The starting design is a 74-residue minibinder set against an HTH araC/xylS-type domain-containing protein from Massilia sp. Root335, possibly a single domain of it.

Target: MKTNLPLVGCRQLTLEFYKEKASVLRYIASAYTDPKLDMEVVVERTGANRYKINEVLKSGLGMTFTSYLNKLRLTEASRMLTEKSSAAVSEIAYFVGYANVPYFNKLFKEEFGSPPTEPLA

Starting design: MSKEEAKKIAKKILNRIKNMPKKDAKAYILLALAKVSEELLEAVVEELIEQAEKVESEDEHEESILEVLAKAAQ

A model of the two together, with the target as the first chain:
């Protein structure tokens, strides 16, 4: 078997690195609607320490934990505002994990260029 | 069944990263893999590497897809 591989290094090691990184990102993506989600919860639920989680996010995505969490929450909020015209803005903010609606409005406007009452056009 | 699904996912990921700037490929790979179920992840990664090795042989003057995968793993 001479197919290669020195450039990738050990395939098993590469696989293990991906499993670890994906596990962290997957957990956060599954739990972002919980307003109590914070770094300590991610540490407890994934088994990764806080330095590793920050490394995954910063090295892999170029993001902080807060930025990644907000990206997940705001993206879902944008989808809901487009597809659920009857839901109040505050209800959507709470659903995606924000406890402070004014803060949500500010972040949404920063991310999408307009407040959540006018998500698109 | 699941092996065939992993091949499709891997092919989709490879097609996307071939057509994007290298700086964007790392984040894309990680986010795409995060959407894969825990049960399929190992198979998808193995297929990614295997399929990337086949593409590798034609891109001698640029960073290979395999090198991009290695950097994203780090």
């Amino acid at each position: 078997m001479k197919t290669n591989l020195p450039l990738v290094g050990c395939r098993q090691l590469t696989l293990e690195f991906y499993k670890e990184k994906a596990s962290v990102l997957r957990y956060i993506a599954s739990a972002y609607t919980d307003p109590k989600l914070d770094m300590e919860v991610v540490v407890e639920r994934t088994g990764a320490n806080r330095y590793k989680i920050n490394e995954v996010l910063k090295s892999g995505l170029g993001m902080t934990f807060t930025s990644y969490l907000n990206k997940l929450r705001l993206t879902e909020a944008s989808r809901m505002l487009t597809e659920k015209s009857s839901a109040a803005v505050s209800e959507i903010a709470y659903f995606v994990g924000y406890a402070n609606v004014p803060y949500f409005n500010k972040l949404f406007k920063e991310e999408f260029g307009s407040p959540p009452t006018e998500p698109l056009a | 069944m699941s092996k065939e699904e992993a091949k499709k996912i891997a092919k989709k990921i490879l097609n996307r990263i071939k057509n994007m700037p290298k700086k964007d490929a790392k984040a894309y790979i990680l986010l795409a893999l995060a959407k894969v179920s825990e049960e399929l992840l190992e198979a998808v990664v193995e297929e990614l590497i295997e399929q990337a090795e086949k593409v590798e042989s034609e891109d001698e003057h640029e960073e290979s897809i395999l090198e991009v995968l290695a950097k994203a793993a780090q």

The binder's helices 2, 3 and 4 meet a helical face of the target. Binder Ile29, Leu30, Leu33, Val45, Ala72 and Ala73 gather around target Tyr18, while binder Ala27 and Leu31 rest on target Leu61. Salt bridges join binder Glu42 and Glu53 to target Lys19 and Arg11, respectively.

Every structure and binding outcome here is computed, not measured. Each round edits the incumbent, the best design so far, and its edits carry forward only if the variant takes over that role.

## Round 1

Binder Glu38 goes to Pro and Ile49 to Met, and the variant is predicted to bind better. At the start of helix 3, proline packs against target Arg26, which glutamate only grazed. Met49 keeps isoleucine's partners, target Arg11 and Thr14. Elsewhere, binder Lys26 gains a hydrogen bond to target Ser59, and binder Leu41 leaves target Ala22. Proline suits a helix's first turn and may steady it, though either edit could be responsible. Both enter the incumbent.

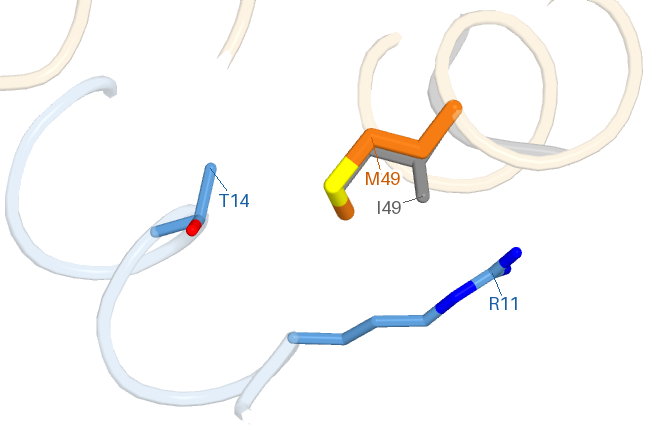
Binder Ile49 to Met beside target Arg11 and Thr14, with the old side chain gray, the new one orange and target residues blue. Throughout, dashed lines are the polar contacts of just the one model drawn; the text follows the consensus of the predictions, so the two can differ.

## Round 2

With binder Ser37 to Gly, Met49 to Leu and Lys71 to Pro, the modelled interface deteriorates. Loop position 37 still just brushes target Arg26, Leu49 keeps methionine's partners, and Pro71 gains packing on target Thr14 and Phe17. However, binder Lys26 loses its hold on target Gly60 and a hydrogen bond to Ser59, and binder Val36 loses its backbone bond to target Arg26. A looser loop or a proline within helix 4 may shift the binder. The incumbent stays.

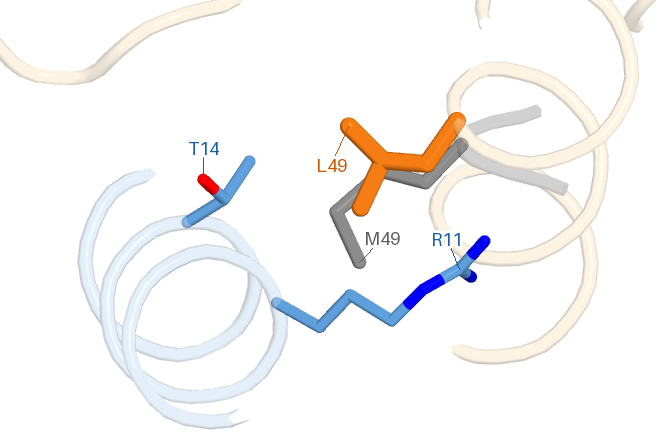
Binder Met49 to Leu beside target Arg11 and Thr14.

## Round 3

Binder Met49 to Trp, Leu66 to Glu and Gln74 to Met together give a better predicted binder. Tryptophan retains target Arg11 and Thr14, reaches Leu7 and hydrogen-bonds to Thr14, as befits a broad ring with a polar NH. Leu66 scarcely met target Val8, whereas Glu66 forms a salt bridge with target Arg11. At the binder's terminus, Met74 trades packing on target Leu7 and a backbone bond to Lys21 for nonpolar contact with Cys10 and Phe17. Each edit plausibly helps, and all three pass into the new incumbent.

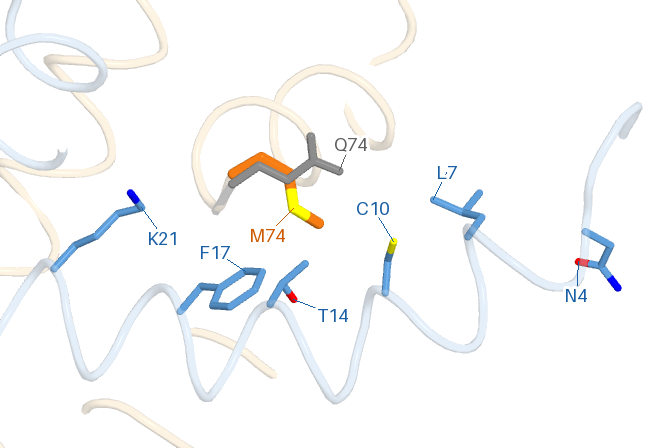
Binder Gln74 to Met among target Asn4, Leu7, Cys10, Thr14, Phe17 and Lys21.

## Round 4

The edits are binder Lys26 to Glu, Val36 to Ile and Ala72 to Phe, and the result is far inferior by the score. The model cannot place this variant reliably, so explanations rest on the incumbent's contacts. There, Lys26 hydrogen-bonds to target Ser59, including its backbone, where glutamate cannot replace lysine as a donor. Phenylalanine may also crowd target Tyr18, which Ala72 touches. Val36 bonds to target Arg26 through its backbone, which isoleucine could in principle preserve.

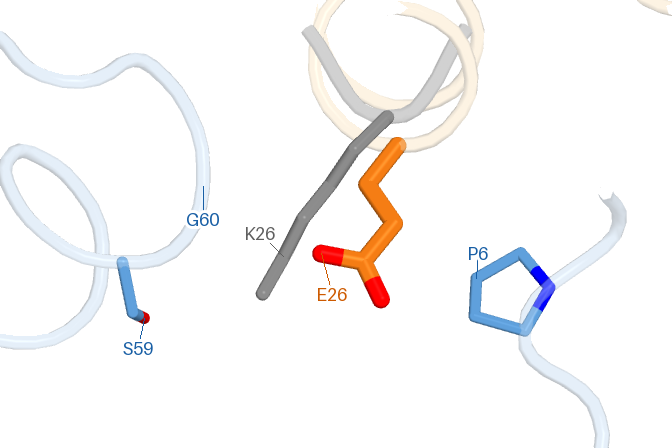
Binder Lys26 to Glu near target Pro6, Ser59 and Gly60.

## Round 5

Binder Ala27 to Leu, Leu41 to Val and Ala73 to Val make binding much less likely, by the model. No dependable pose emerges. In the incumbent, Ala27 sits against target Leu61 and Ala73 against target Thr14 and Tyr18, perhaps with little room for branches. Valine also shortens the side chain that reaches target Lys19.

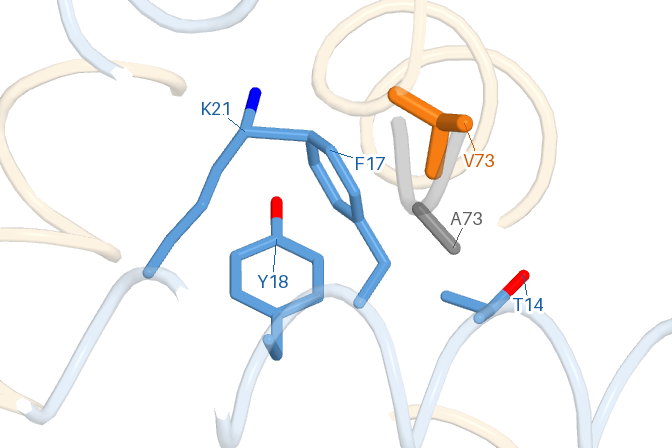
Binder Ala73 to Val beside target Thr14, Phe17, Tyr18 and Lys21.

## Round 6

After binder Ala34 to Ser, Pro38 to Ser and Val45 to Ile, the design is predicted to bind worse. Ser34 stays on target Leu25 but lacks alanine's backbone bond to target Arg26, and Ser38 only skims that arginine. Ile45 retains target Leu15 and Tyr18, while binder Leu31 slips off target Tyr68. A weakened grip around the arginine is one plausible cause.

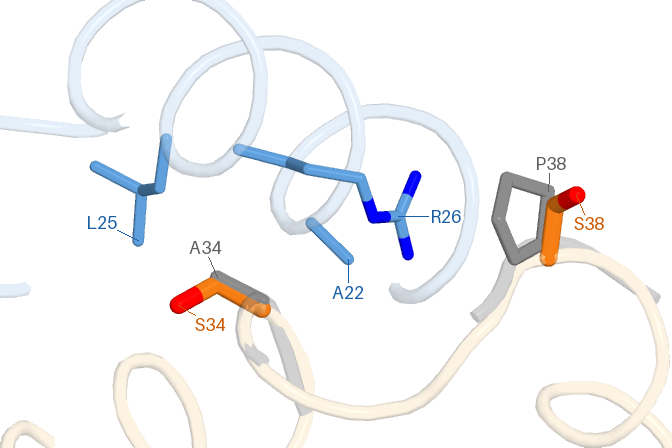
Binder Ala34 to Ser and Pro38 to Ser near target Ala22, Leu25 and Arg26.

## Round 7

Binder Leu30 to Lys, Leu33 to Met and Glu53 to Asp yield a much poorer predicted binder. Its placement is uncertain. Leu30 normally packs on target Tyr18, Lys21 and Gly60, so lysine would bring positive charge beside another lysine. Methionine alters the packing on target Tyr18, and aspartate may be too short for the bridge to target Arg11.

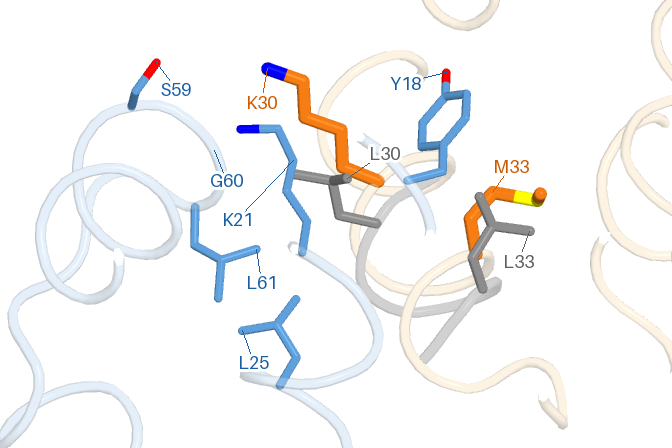
Binder Leu30 to Lys and Leu33 to Met, overlaid on the incumbent's pose near target Tyr18, Lys21, Leu25, Ser59, Gly60 and Leu61.

## Round 8

With binder Ala34 to Gly, Val45 to Met and Ala73 to Leu, the modelled interface deteriorates sharply. No binding mode is convincing. Glycine removes the methyl group resting on target Leu25 and may loosen helix 2. The other edits enlarge side chains that already touch target Tyr18, which suggests crowding.

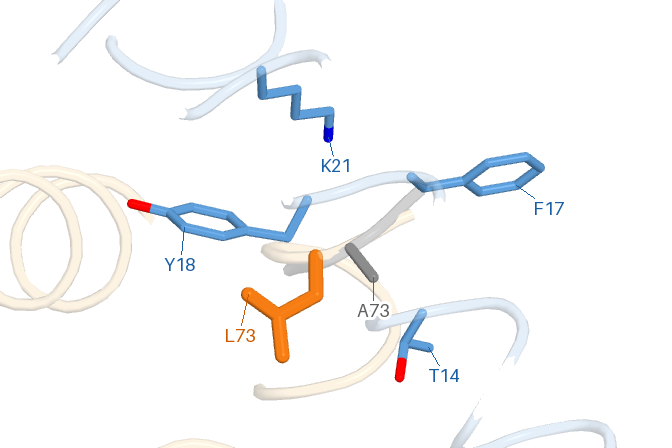
Binder Ala73 to Leu beside target Thr14, Phe17, Tyr18 and Lys21.

## Round 9

Binder Leu31 goes to Ala, Pro38 to Asp and Met74 to Gln, and predicted binding is far worse. The variant finds no trustworthy position. Alanine probably cannot span target Leu61 and Tyr68 as leucine does. The other edits put polar groups where proline packed on target Arg26 and methionine on target Cys10 and Phe17.

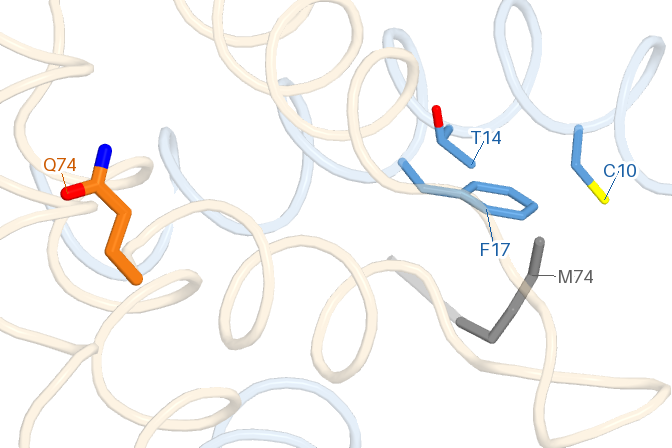
Binder Met74 to Gln, overlaid on the incumbent's pose near target Cys10, Thr14 and Phe17.

## Round 10

Binder Leu30 to Ser and Leu31 to Tyr leave the design far inferior by the score. Its pose is unresolved. These helix 2 leucines cover the target from Tyr18 and Lys21 across to Leu61 and Tyr68. Serine likely leaves a gap, while tyrosine's rigid ring may not fit leucine's space.

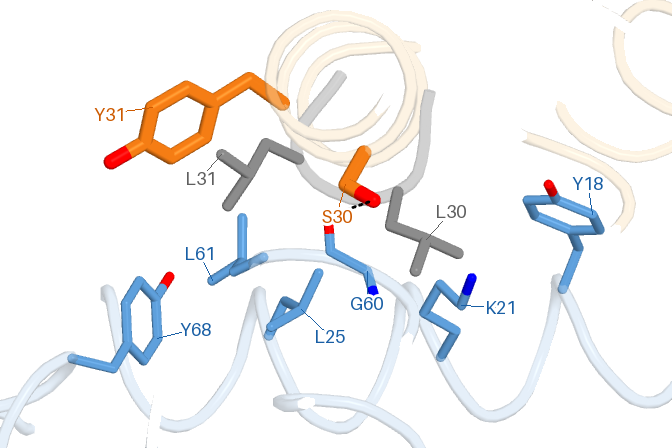
Binder Leu30 to Ser and Leu31 to Tyr among target Tyr18, Lys21, Leu25, Gly60, Leu61 and Tyr68.

## Round 11

Carrying binder Leu31 to Ala and Glu66 to Gln, the variant is much less likely to bind, by the model. Neither new residue holds a consistent contact. Position 31 gives up target Leu61 and Tyr68, and neutral glutamine forfeits the salt bridge to target Arg11. Both losses may matter, and their shares cannot be separated.

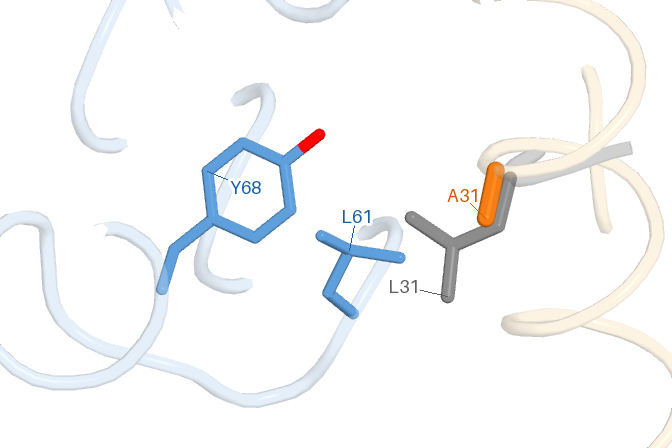
Binder Leu31 to Ala beside target Leu61 and Tyr68.

## Round 12

Binder Ala27 to Leu, Leu31 to Met and Ala73 to Glu produce a far poorer predicted binder. The model settles on no clear arrangement. The first two edits reshape the surface facing target Leu61. Glutamate brings bulk and charge where alanine's methyl group met target Thr14 and Tyr18, a probable mismatch.

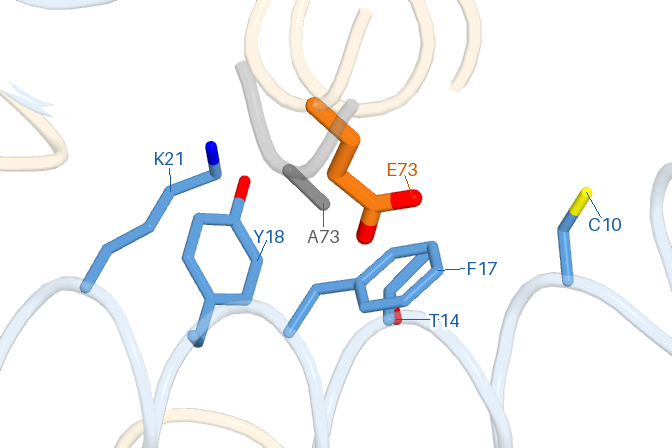
Binder Ala73 to Glu, overlaid on the incumbent's pose near target Cys10, Thr14, Phe17, Tyr18 and Lys21.

## Round 13

Following binder Ala27 to Ile, Leu33 to Pro and Val36 to Tyr, the modelled interface deteriorates severely. The docking is unreliable. Proline replaces a leucine touching target Tyr18 and, lacking a backbone NH, may disrupt helix 2. The other edits add bulk by target Leu61 and in the loop that bonds to target Arg26.

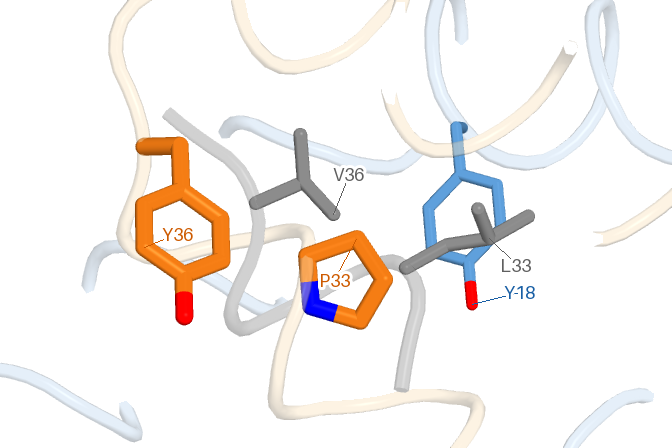
Binder Leu33 to Pro and Val36 to Tyr, shown with target Tyr18.

## Round 14

Binder Pro38 to Leu, Leu69 to Ile and Ala72 to Thr give a variant predicted to bind much worse. It has no well-defined pose. In the incumbent, Leu69's backbone hydrogen-bonds to target Tyr18 and Ala72 packs against that residue. Isoleucine and threonine branch close to the backbone and may disturb this stretch of helix 4. Proline's fit against target Arg26 is also given up.

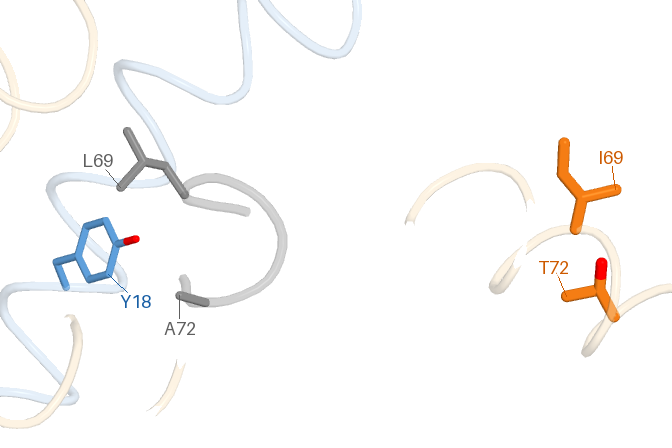
Binder Ala72 to Thr and Leu69 to Ile, overlaid on the incumbent's pose beside target Tyr18.

## Round 15

With binder Ile29 to Val, Glu53 to Tyr and Leu69 to Val, binding becomes far less likely, by the model. The variant's position is in doubt. Both valines shrink residues that engage target Tyr18, possibly loosening its surroundings, and tyrosine cannot supply the charge that paired with target Arg11.

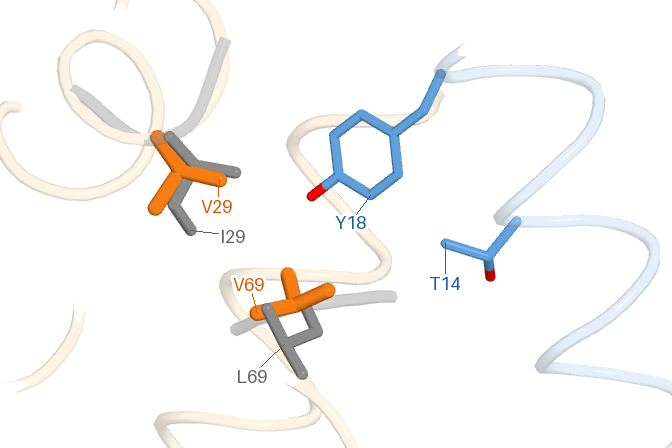
Binder Leu69 to Val and Ile29 to Val near target Thr14 and Tyr18.

## Round 16

Binder Leu33 to Ala and Ala73 to Ser make the design far inferior by the score. No credible complex results. Both original residues pack on target Tyr18: one edit withdraws nonpolar surface, and the other adds a hydroxyl that may lack a partner. Either could undermine the enclosure of the ring.

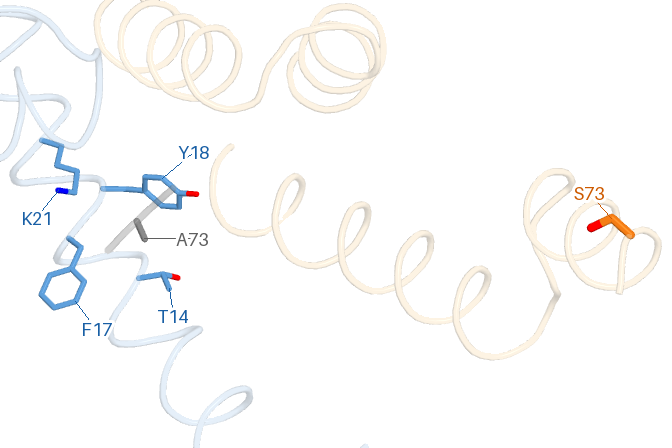
Binder Ala73 to Ser, overlaid on the incumbent's pose near target Thr14, Phe17, Tyr18 and Lys21.

## Round 17

Binder Lys26 to Arg, Ala27 to Leu and Leu33 to Thr result in a much poorer predicted binder. Its orientation is undetermined. Arginine keeps the charge but changes the hydrogen-bond geometry at target Ser59. Leucine may crowd target Leu61, and threonine offers target Tyr18 less nonpolar cover.

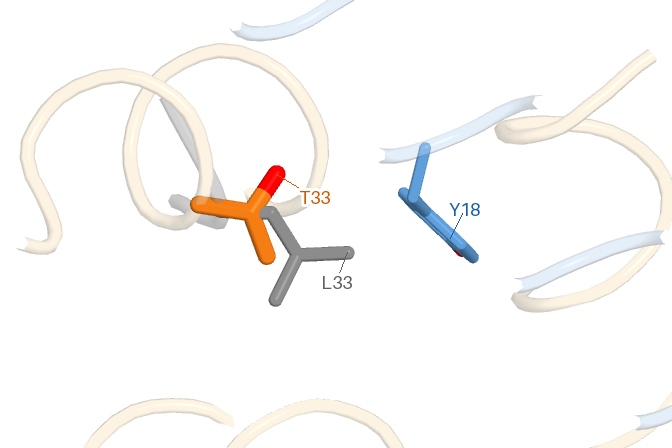
Binder Leu33 to Thr beside target Tyr18.

## Round 18

The edits are binder Lys26 to Thr and Trp49 to His, and the variant is predicted to bind far worse. The model offers no secure placement. Threonine is probably too short to reproduce lysine's bonds to target Ser59, and histidine's smaller, more polar ring may not cover target Leu7, Arg11 and Thr14. The incumbent stands.

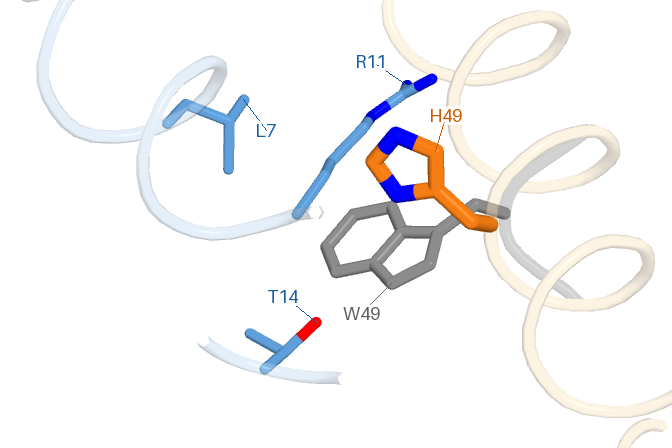
Binder Trp49 to His, overlaid on the incumbent's pose near target Leu7, Arg11 and Thr14.

## What the target wants

The best design comes from round 3 and differs from the start by Glu38 to Pro, Ile49 to Trp, Leu66 to Glu and Gln74 to Met. It is predicted to bind far better than the starting design, and its interface is modelled with confidence.

Final design: MSKEEAKKIAKKILNRIKNMPKKDAKAYILLALAKVSPELLEAVVEELWEQAEKVESEDEHEESIEEVLAKAAM

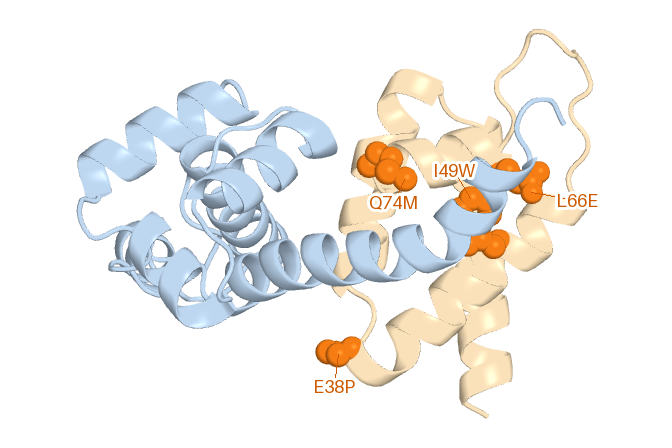
The whole final complex, with the target pale blue, the binder pale orange and side chains that differ from the start as orange spheres.

Because edits always came in groups, preferences at single positions remain inferences. The predictions favor a close nonpolar enclosure of target Tyr18, built from binder Ile29, Leu30, Leu33 and Val45, small alanines at 72 and 73, and a backbone bond from Leu69. Beside target Leu61 they favor binder Ala27 and Leu31, with binder Lys26 donating hydrogen bonds to target Ser59.

Around target Arg11, the model prefers binder glutamates at 53 and 66 and a broad tryptophan at 49. Binder Met74 covers target Cys10 and Phe17, while binder Ala34, Val36 and Pro38 hold target Arg26 through backbone bonds and packing.

The predictions argue against enlarging the closely packed alanines, shrinking the helix 2 leucines or making them polar, removing the charges that pair with target Arg11, and placing proline in the body of a helix.